# Editing an antibody Fv against DNA polymerase III subunit beta

Target (DNA polymerase III subunit beta from the TACK group, possibly one domain): MFSEKLRKLSIPEEIIEALTQFTENLKKNFSDAEVYLFGSYARGTWLKDSDVDLIVVSKSFGGLSIGERARKVRPLAPKNIAFELLIYTPEEFQKLKGRSIVLSDASEYWIRLL

Starting Fv: VH: EVQLVESGGGLIQPGGSLRLSCVVSGFDFNYNVFSWIRQAPGKGLEWVSVIQIIGLTEYADSVKGRFTISRDSSQNTLYLQMNSLRAEDTAVYYCARGRNRFDAWGQGTLVTVSS VL: DIQMTQSPSPLSASVGDRVTITCQASQDVSDYLNWYQQKPGKAPKLLIHDAKYLAAGVPSRFSGSGSGTDFTFTISSLQPEDIATYYCQQSGSDHLTFGGGTKVEIK

A model of the two together, with the target as the first chain:
Amino acid sequence: MFSEKLRKLSIPEEIIEALTQFTENLKKNFSDAEVYLFGSYARGTWLKDSDVDLIVVSKSFGGLSIGERARKVRPLAPKNIAFELLIYTPEEFQKLKGRSIVLSDASEYWIRLL
Amino acid sequence: EVQLVESGGGLIQPGGSLRLSCVVSGFDFNYNVFSWIRQAPGKGLEWVSVIQIIGLTEYADSVKGRFTISRDSSQNTLYLQMNSLRAEDTAVYYCARGRNRFDAWGQGTLVTVSS
Amino acid sequence: DIQMTQSPSPLSASVGDRVTITCQASQDVSDYLNWYQQKPGKAPKLLIHDAKYLAAGVPSRFSGSGSGTDFTFTISSLQPEDIATYYCQQSGSDHLTFGGGTKVEIK
């Protein structure tokens, strides 16, 4: 249960509630879904208008364009909080972890939500 | 301060090639998605292309096969390679942060394709 | 692709007037509709996202409403600095499209 962990990191309750709803909706629609929080909220450097940066991973996104993936995932997210969604297959995510200095650095602090 | 600065525009003949650059500062280039959006003189806005951090890309039908979006994290720079240019590609080209909505924009660079 | 039709275009109004611009999508885009302001010689600026949510730093005189295919953008009291062209943009489909723009002028 990530909500208690996020409260200990002083993440606002509004954000925790949004993440809880989003991950519950994802699990219902994509049983293999993984979700990772990164960026300023995961580092504790967030500001009031910071985006909530999320990686969403599922086999269900194979063969889909960026737009098609967004169309499947955006309806599950709240509208009043700025979520930035990076949507990948497990294969893409593994390549990213092994080849991207950016995501290798993020993996040192990201928080798995699902 | 958030800045996106385009360069590389100019006058080119039909069939020619041109590469646009967009240098980003004031925020984390590496965790952001970027798009190119263009505006023909006196006309409205048209989305051109998007790139994610792992290089997933998408293109408008009007440019697919001719344009290539890319990014270089070591230089905080977004690129648009434009090949087989046509008169209808004449526009101011903006780089912008985002895919679904565009909350930061450069000031644009003019590409003119004319005989 | 989803066609986005804006009206009126152009629009003349006086300082202090309530200004209303409409945007109609050819297909249902839910509430995935944004509004931008573009002043002459400048890049567009995001004003409203997801039909009704103000972007950071945007004055409260700007507002938006609607869902599905019909959307409204309102300036409650037009100011001189609001002279611009306003664009709607949908992101409810795989390919993003913009409306044709509404130029707002002072009469």

The site combined hydrophobic residues (F38, I66, L86, Y88, L96, L103), mainly facing the heavy chain, with basic residues (R71, R74, K79), mainly facing the light chain. All structures and outcomes were computed predictions rather than measurements. Numbering is sequential along each chain, and residues without a heavy-chain or light-chain label belong to the target. Each candidate was compared with the best so far, called the working design.

## Heavy-chain Y31L

The model indicated that heavy-chain Y31L left the interface about as strong. The CDR-H1 tyrosine had contacted F38, V102, L103 and A106 and hydrogen-bonded to Y109. Leucine kept only F38, so the contacts did not explain the tie, and the edit was not retained.

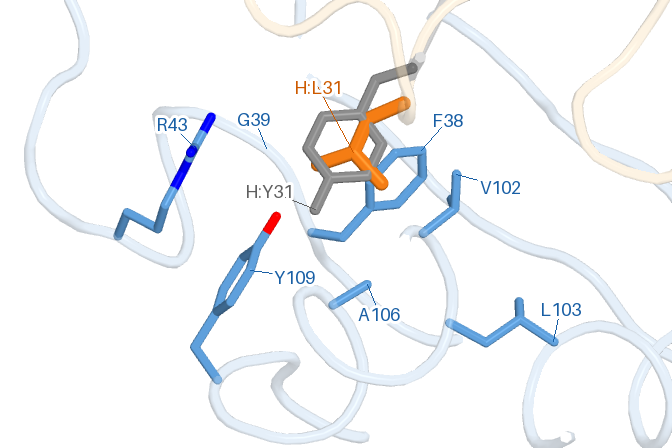
Heavy-chain Y31L near F38, V102, L103 and Y109, with the old side chain gray, the new one orange and target residues blue. Here and below, any dashes link polar atoms that lie close in one sampled model; the text counts only contacts that most of the models share.

## Heavy-chain N30D

Against heavy-chain N30D, the advantage in predicted binding went to the working design. Both CDR-H1 side chains lay against V102, where a charge may have been costly to bury. Elsewhere, heavy-chain L56 lost Y88 and light-chain A56 reached D49.

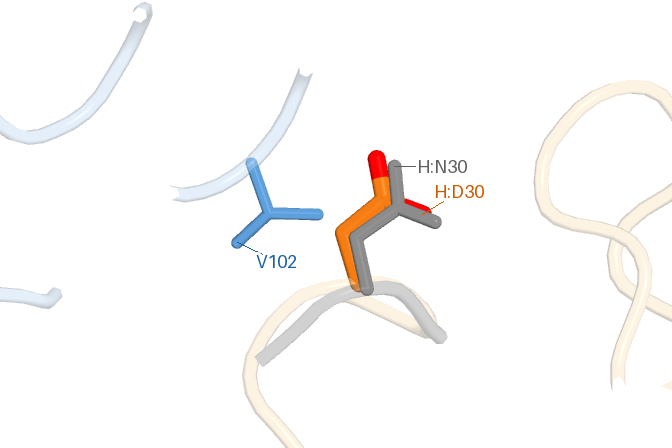
Heavy-chain N30D beside V102.

## Light-chain D50I

In the light-chain D50I candidate, predicted recognition was far poorer. The CDR-L2 aspartate had formed a salt bridge with R74 and rested against K79. With isoleucine, no reliable complex emerged, suggesting that this basic patch needed a countercharge.

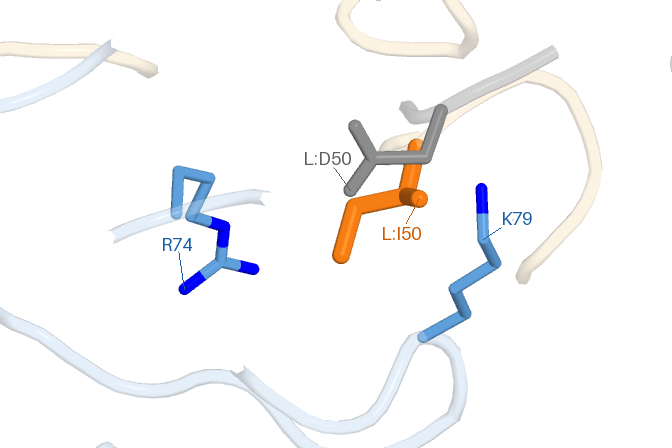
Light-chain D50I with R74 and K79.

## Heavy-chain Y31L/N100V and light-chain Y53N

For heavy-chain Y31L/N100V with light-chain Y53N, expected binding fell sharply. Heavy-chain N100 in CDR-H3 had contacted R74, and light-chain Y53 in CDR-L2 had covered K79 and N80. The candidate could not be placed confidently. Heavy-chain Y31L had been tolerated alone, which implicated the other edits or the combination.

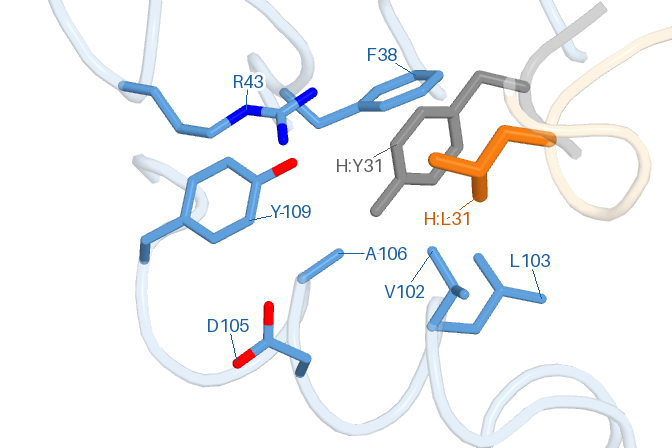
Heavy-chain Y31L near F38, V102, L103 and Y109.

## Light-chain Y32I

Incorporating light-chain Y32I reduced predicted affinity. The CDR-L1 tyrosine had spanned R74 and K79, whereas isoleucine contacted A70, R71 and R74. New hydrogen bonds formed to R71 and S65, but those from heavy-chain E58 to G67 and the light-chain S91 backbone to R74 disappeared. A flat aromatic ring probably suited the long basic side chains better.

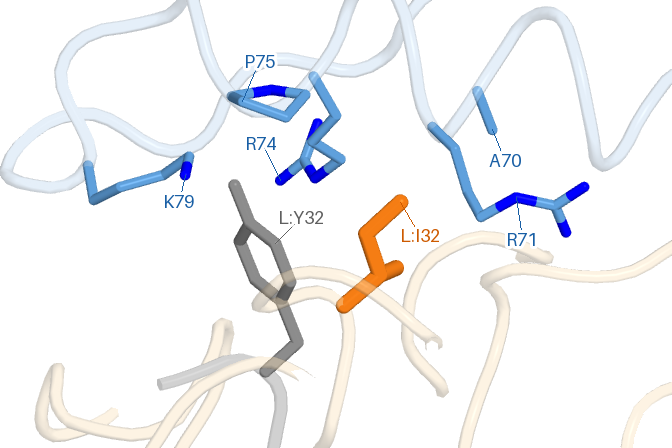
Light-chain Y32I among A70, R71, R74 and K79.

## Heavy-chain Y31A/T57N and light-chain D31N

With heavy-chain Y31A/T57N and light-chain D31N applied, modelled binding was greatly reduced, and the binding orientation became uncertain. The edits removed a ring from the hydrophobic patch, changed a CDR-H2 residue that grazed I66, and neutralized the CDR-L1 partner of K79. Their effects could not be separated.

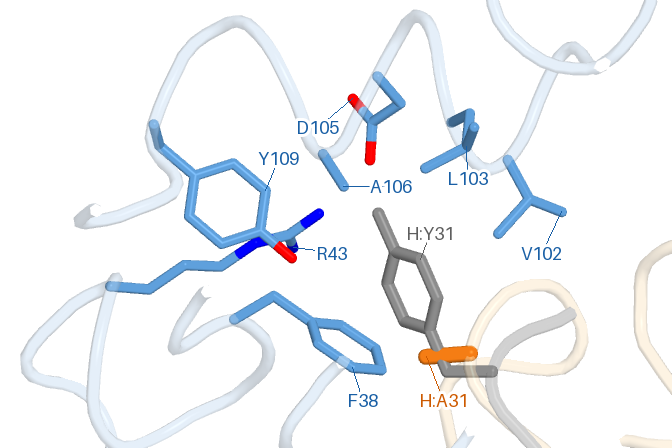
Heavy-chain Y31A near F38, V102, L103 and Y109.

## Heavy-chain Y31F and light-chain D31G/Y53S

The model indicated that heavy-chain Y31F with light-chain D31G/Y53S severely weakened the interface, leaving no dependable placement. Phenylalanine lacked the hydroxyl for bonding to Y109, while the light-chain edits removed the carboxylate and ring beside K79. Stripping that lysine of two partners was a plausible but untested cause.

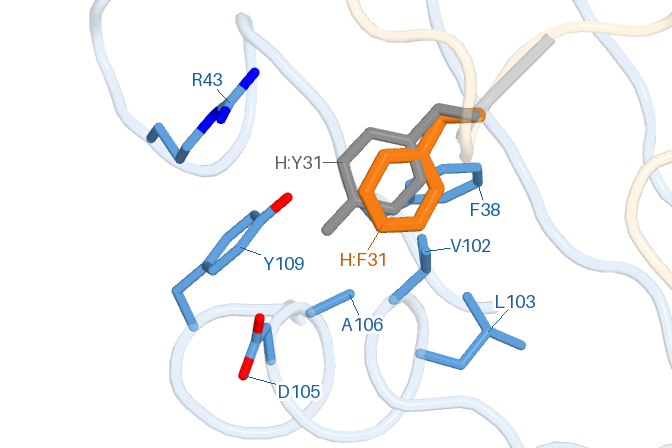
Heavy-chain Y31F, overlaid on the earlier design's pose, near F38, L103 and Y109.

## Heavy-chain E58D and light-chain Y53N/S93G

With heavy-chain E58D and light-chain Y53N/S93G, the advantage in predicted binding went to the candidate. The shorter CDR-H2 acid gave up its hydrogen bond to the G67 backbone and only brushed S65 and I66. Light-chain N53 replaced ring packing with a hydrogen bond to the K79 backbone, while light-chain position 93 in CDR-L3 made no stable contact before or after.

Elsewhere, heavy-chain R101 gained a salt bridge with D51, and light-chain S30 and Y32 hydrogen-bonded to K79 and the R74 backbone, respectively, although some contacts with V102, K79 and E68 were lost. This suggested a resettled interface, attributable to no single edit. The candidate became the working design.

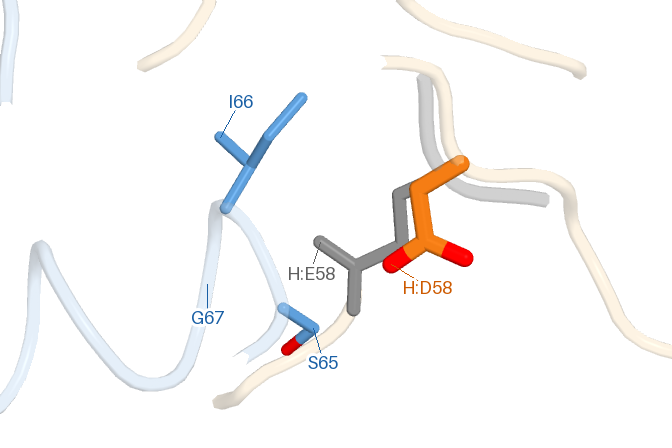
Heavy-chain E58D beside S65, I66 and G67.

## Heavy-chain R101Y and light-chain Y32K/A56D

In the candidate with heavy-chain R101Y and light-chain Y32K/A56D, predicted recognition was much poorer, and no credible complex formed. Heavy-chain R101 in CDR-H3 had paired with D51 and E84. Besides removing those bridges, the edits put lysine where tyrosine had met R74, and aspartate where alanine had met D49. Like-charge repulsion may have contributed at either spot.

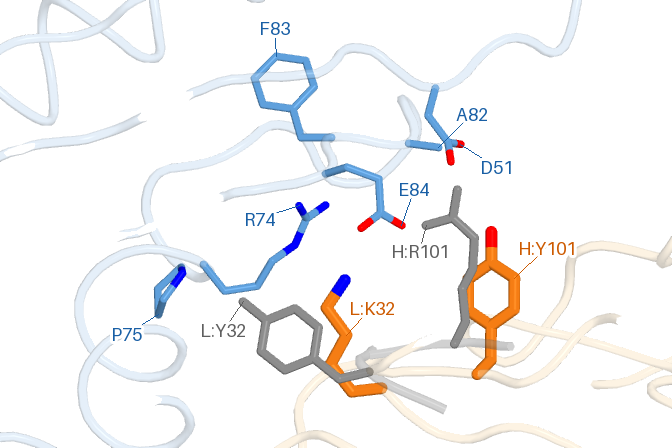
Light-chain Y32K and heavy-chain R101Y with D51, R74 and E84.

## Heavy-chain N30W/I54D/R99Q

For heavy-chain N30W/I54D/R99Q, the model expected binding to fall steeply. Tryptophan contacted V102 instead of L103, and the CDR-H3 glutamine traded packing on I66 for hydrogen bonds to E84 and the L85 backbone. In CDR-H2, aspartate lost E92 but stayed against Y88 and L96. A charge on this hydrophobic surface, near an acid, was a likely liability, though it was not isolated.

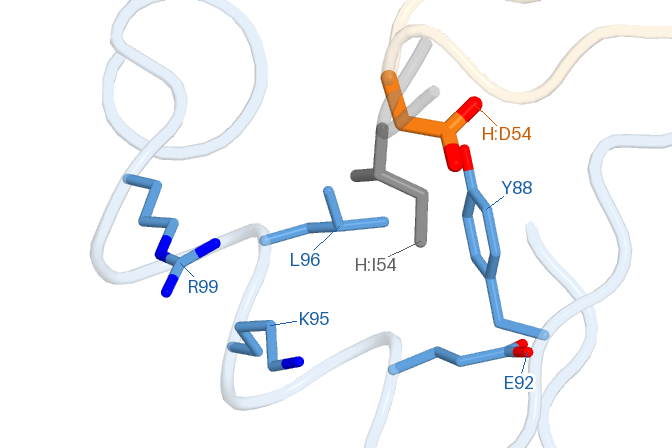
Heavy-chain I54D with Y88, E92 and L96.

## Heavy-chain I53P

Incorporating heavy-chain I53P boosted predicted affinity. Like isoleucine, proline lay against L86 and made a backbone hydrogen bond to the target's R99. Heavy-chain Q52 gained contact with Y88, while light-chain Y32 lost its hydrogen bond to R74. Proline may have stiffened CDR-H2 in a suitable shape, and the edit was carried forward.

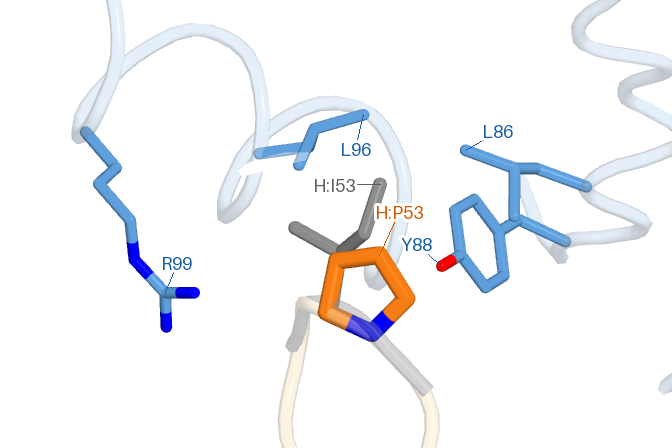
Heavy-chain I53P with L86, Y88, L96 and the target's R99.

## Light-chain N53H

With light-chain N53H applied, binding was presumably maintained, according to the model. Histidine lost the hydrogen bond to the K79 backbone and only skimmed that residue, so the bond appeared dispensable. The working design was unchanged.

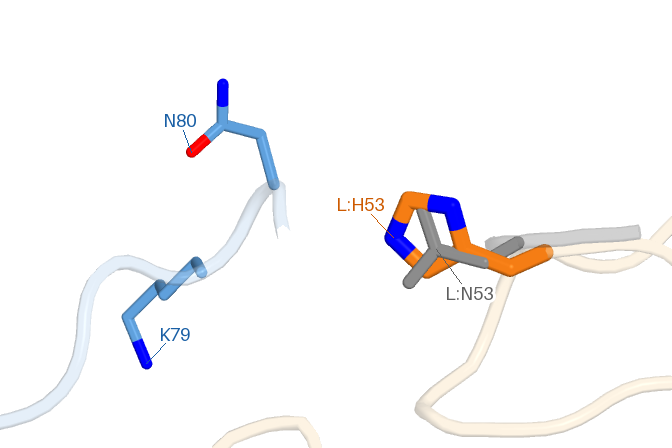
Light-chain N53H beside K79 and N80.

## Light-chain S30D

The model indicated that light-chain S30D left interface strength essentially intact. The CDR-L1 hydrogen bond to K79 became a salt bridge, perhaps adding little because light-chain D31 already paired with that lysine. Serine was kept.

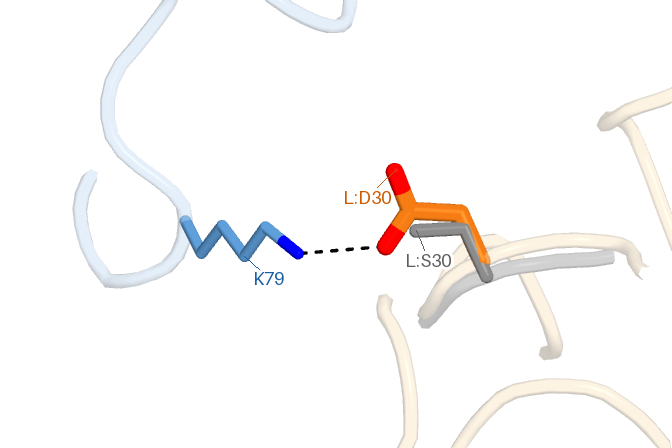
Light-chain S30D beside K79.

## Heavy-chain I54V/N100D and light-chain Y32Q

Against heavy-chain I54V/N100D with light-chain Y32Q, the working design held a large advantage in predicted binding. Valine kept Y88 and L96 but lost E92, glutamine replaced the ring against R74, and aspartate added a salt bridge to R74. Heavy-chain contacts with W110 and Y88 also lapsed elsewhere. Poorer packing may have outweighed the new charge pair, but no one edit could be blamed.

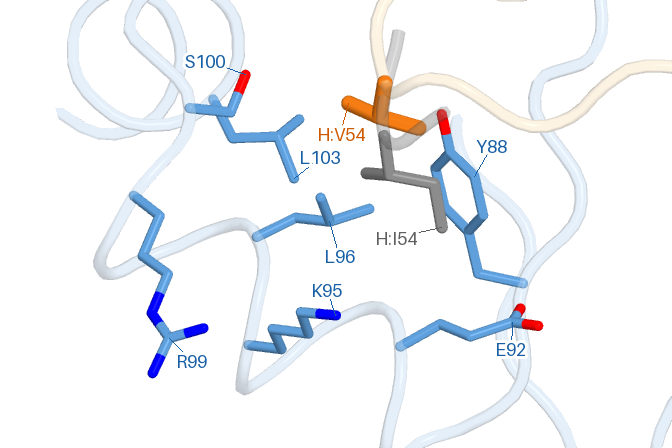
Heavy-chain I54V with Y88, E92 and L96.

## Light-chain D94E

In the light-chain D94E candidate, predicted recognition roughly equalled that of the working design. The longer CDR-L3 acid exchanged a salt bridge with R71 for a hydrogen bond to S65 and remained near the like-charged E68. The trade appeared even and was not adopted.

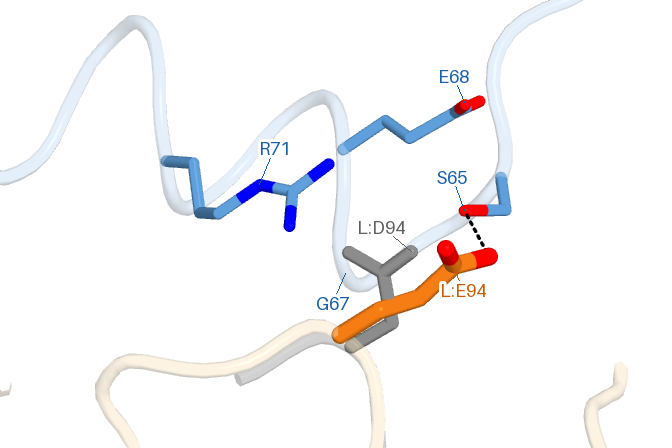
Light-chain D94E among S65, E68 and R71.

## Heavy-chain Y31A

For heavy-chain Y31A, the model expected binding to fall. In this working design, the tyrosine contacted L96, D105, A106 and W110 and hydrogen-bonded to S100 and D105. Alanine only grazed F38 and V102, and hydrogen bonds to the target's R99 and K79 were lost elsewhere. Since leucine had been tolerated in the starting design, hydrophobic bulk seemed more important than the hydroxyl.

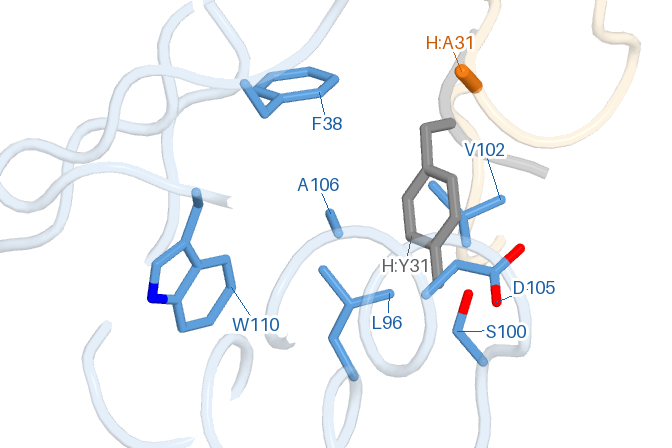
Heavy-chain Y31A with F38, L96, S100, D105 and W110.

## Heavy-chain R101N

Incorporating heavy-chain R101N did not appreciably alter predicted affinity. Asparagine made no lasting contact, so the salt bridges to D51 and E84 apparently contributed little net benefit, perhaps because pairing barely repaid the loss of hydration. Arginine was retained.

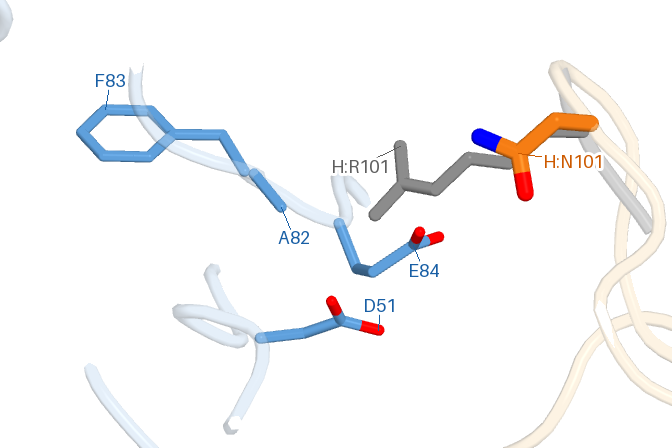
Heavy-chain R101N near D51 and E84.

## Light-chain N53W

With light-chain N53W applied, modelled binding was maintained. Tryptophan lost the hydrogen bond to the K79 backbone and made only glancing contact with K79 and N80. As with histidine, the ring apparently found little to grip, and asparagine stayed.

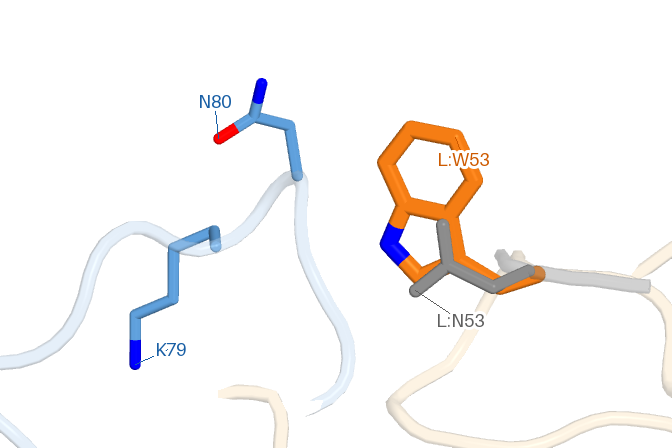
Light-chain N53W beside K79 and N80.

## The resulting design

The best design carried heavy-chain I53P/E58D and light-chain Y53N/S93G. Its predicted binding was far better than that of the start, with a confidently modelled interface.

Final Fv: VH: EVQLVESGGGLIQPGGSLRLSCVVSGFDFNYNVFSWIRQAPGKGLEWVSVIQPIGLTDYADSVKGRFTISRDSSQNTLYLQMNSLRAEDTAVYYCARGRNRFDAWGQGTLVTVSS VL: DIQMTQSPSPLSASVGDRVTITCQASQDVSDYLNWYQQKPGKAPKLLIHDAKNLAAGVPSRFSGSGSGTDFTFTISSLQPEDIATYYCQQSGGDHLTFGGGTKVEIK

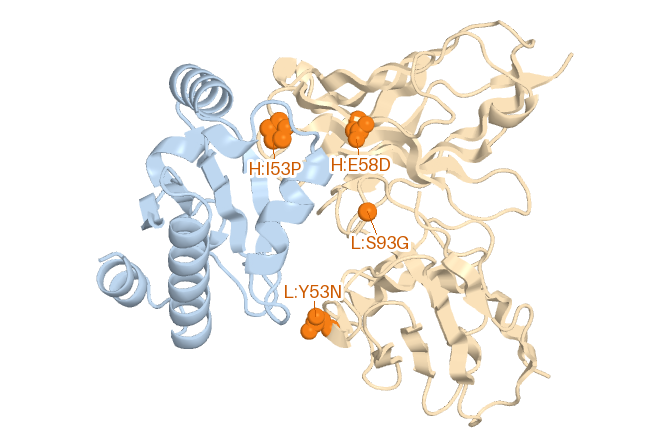
The whole final complex, with the target pale blue, the binder pale orange and side chains differing from the start as orange spheres.

## What the predictions favor

On the hydrophobic face, the predictions favored a bulky residue at heavy-chain 31 and proline at heavy-chain 53, against L86. Heavy-chain I54 and L56 covered Y88, although the preference for isoleucine rested only on combined edits.

On the basic face, they favored an acid at light-chain 50 and tyrosine at light-chain 32, both against R74. Light-chain D31, paired with K79, also seemed worth keeping, though it was never edited alone. Light-chain 30, 53 and 94 and heavy-chain 101 tolerated the single substitutions tried.

The predictions argued against truncating heavy-chain Y31, putting an acid at heavy-chain 30, or placing an aliphatic residue at light-chain 32 or 50. Additional salt bridges did not reliably improve predicted binding.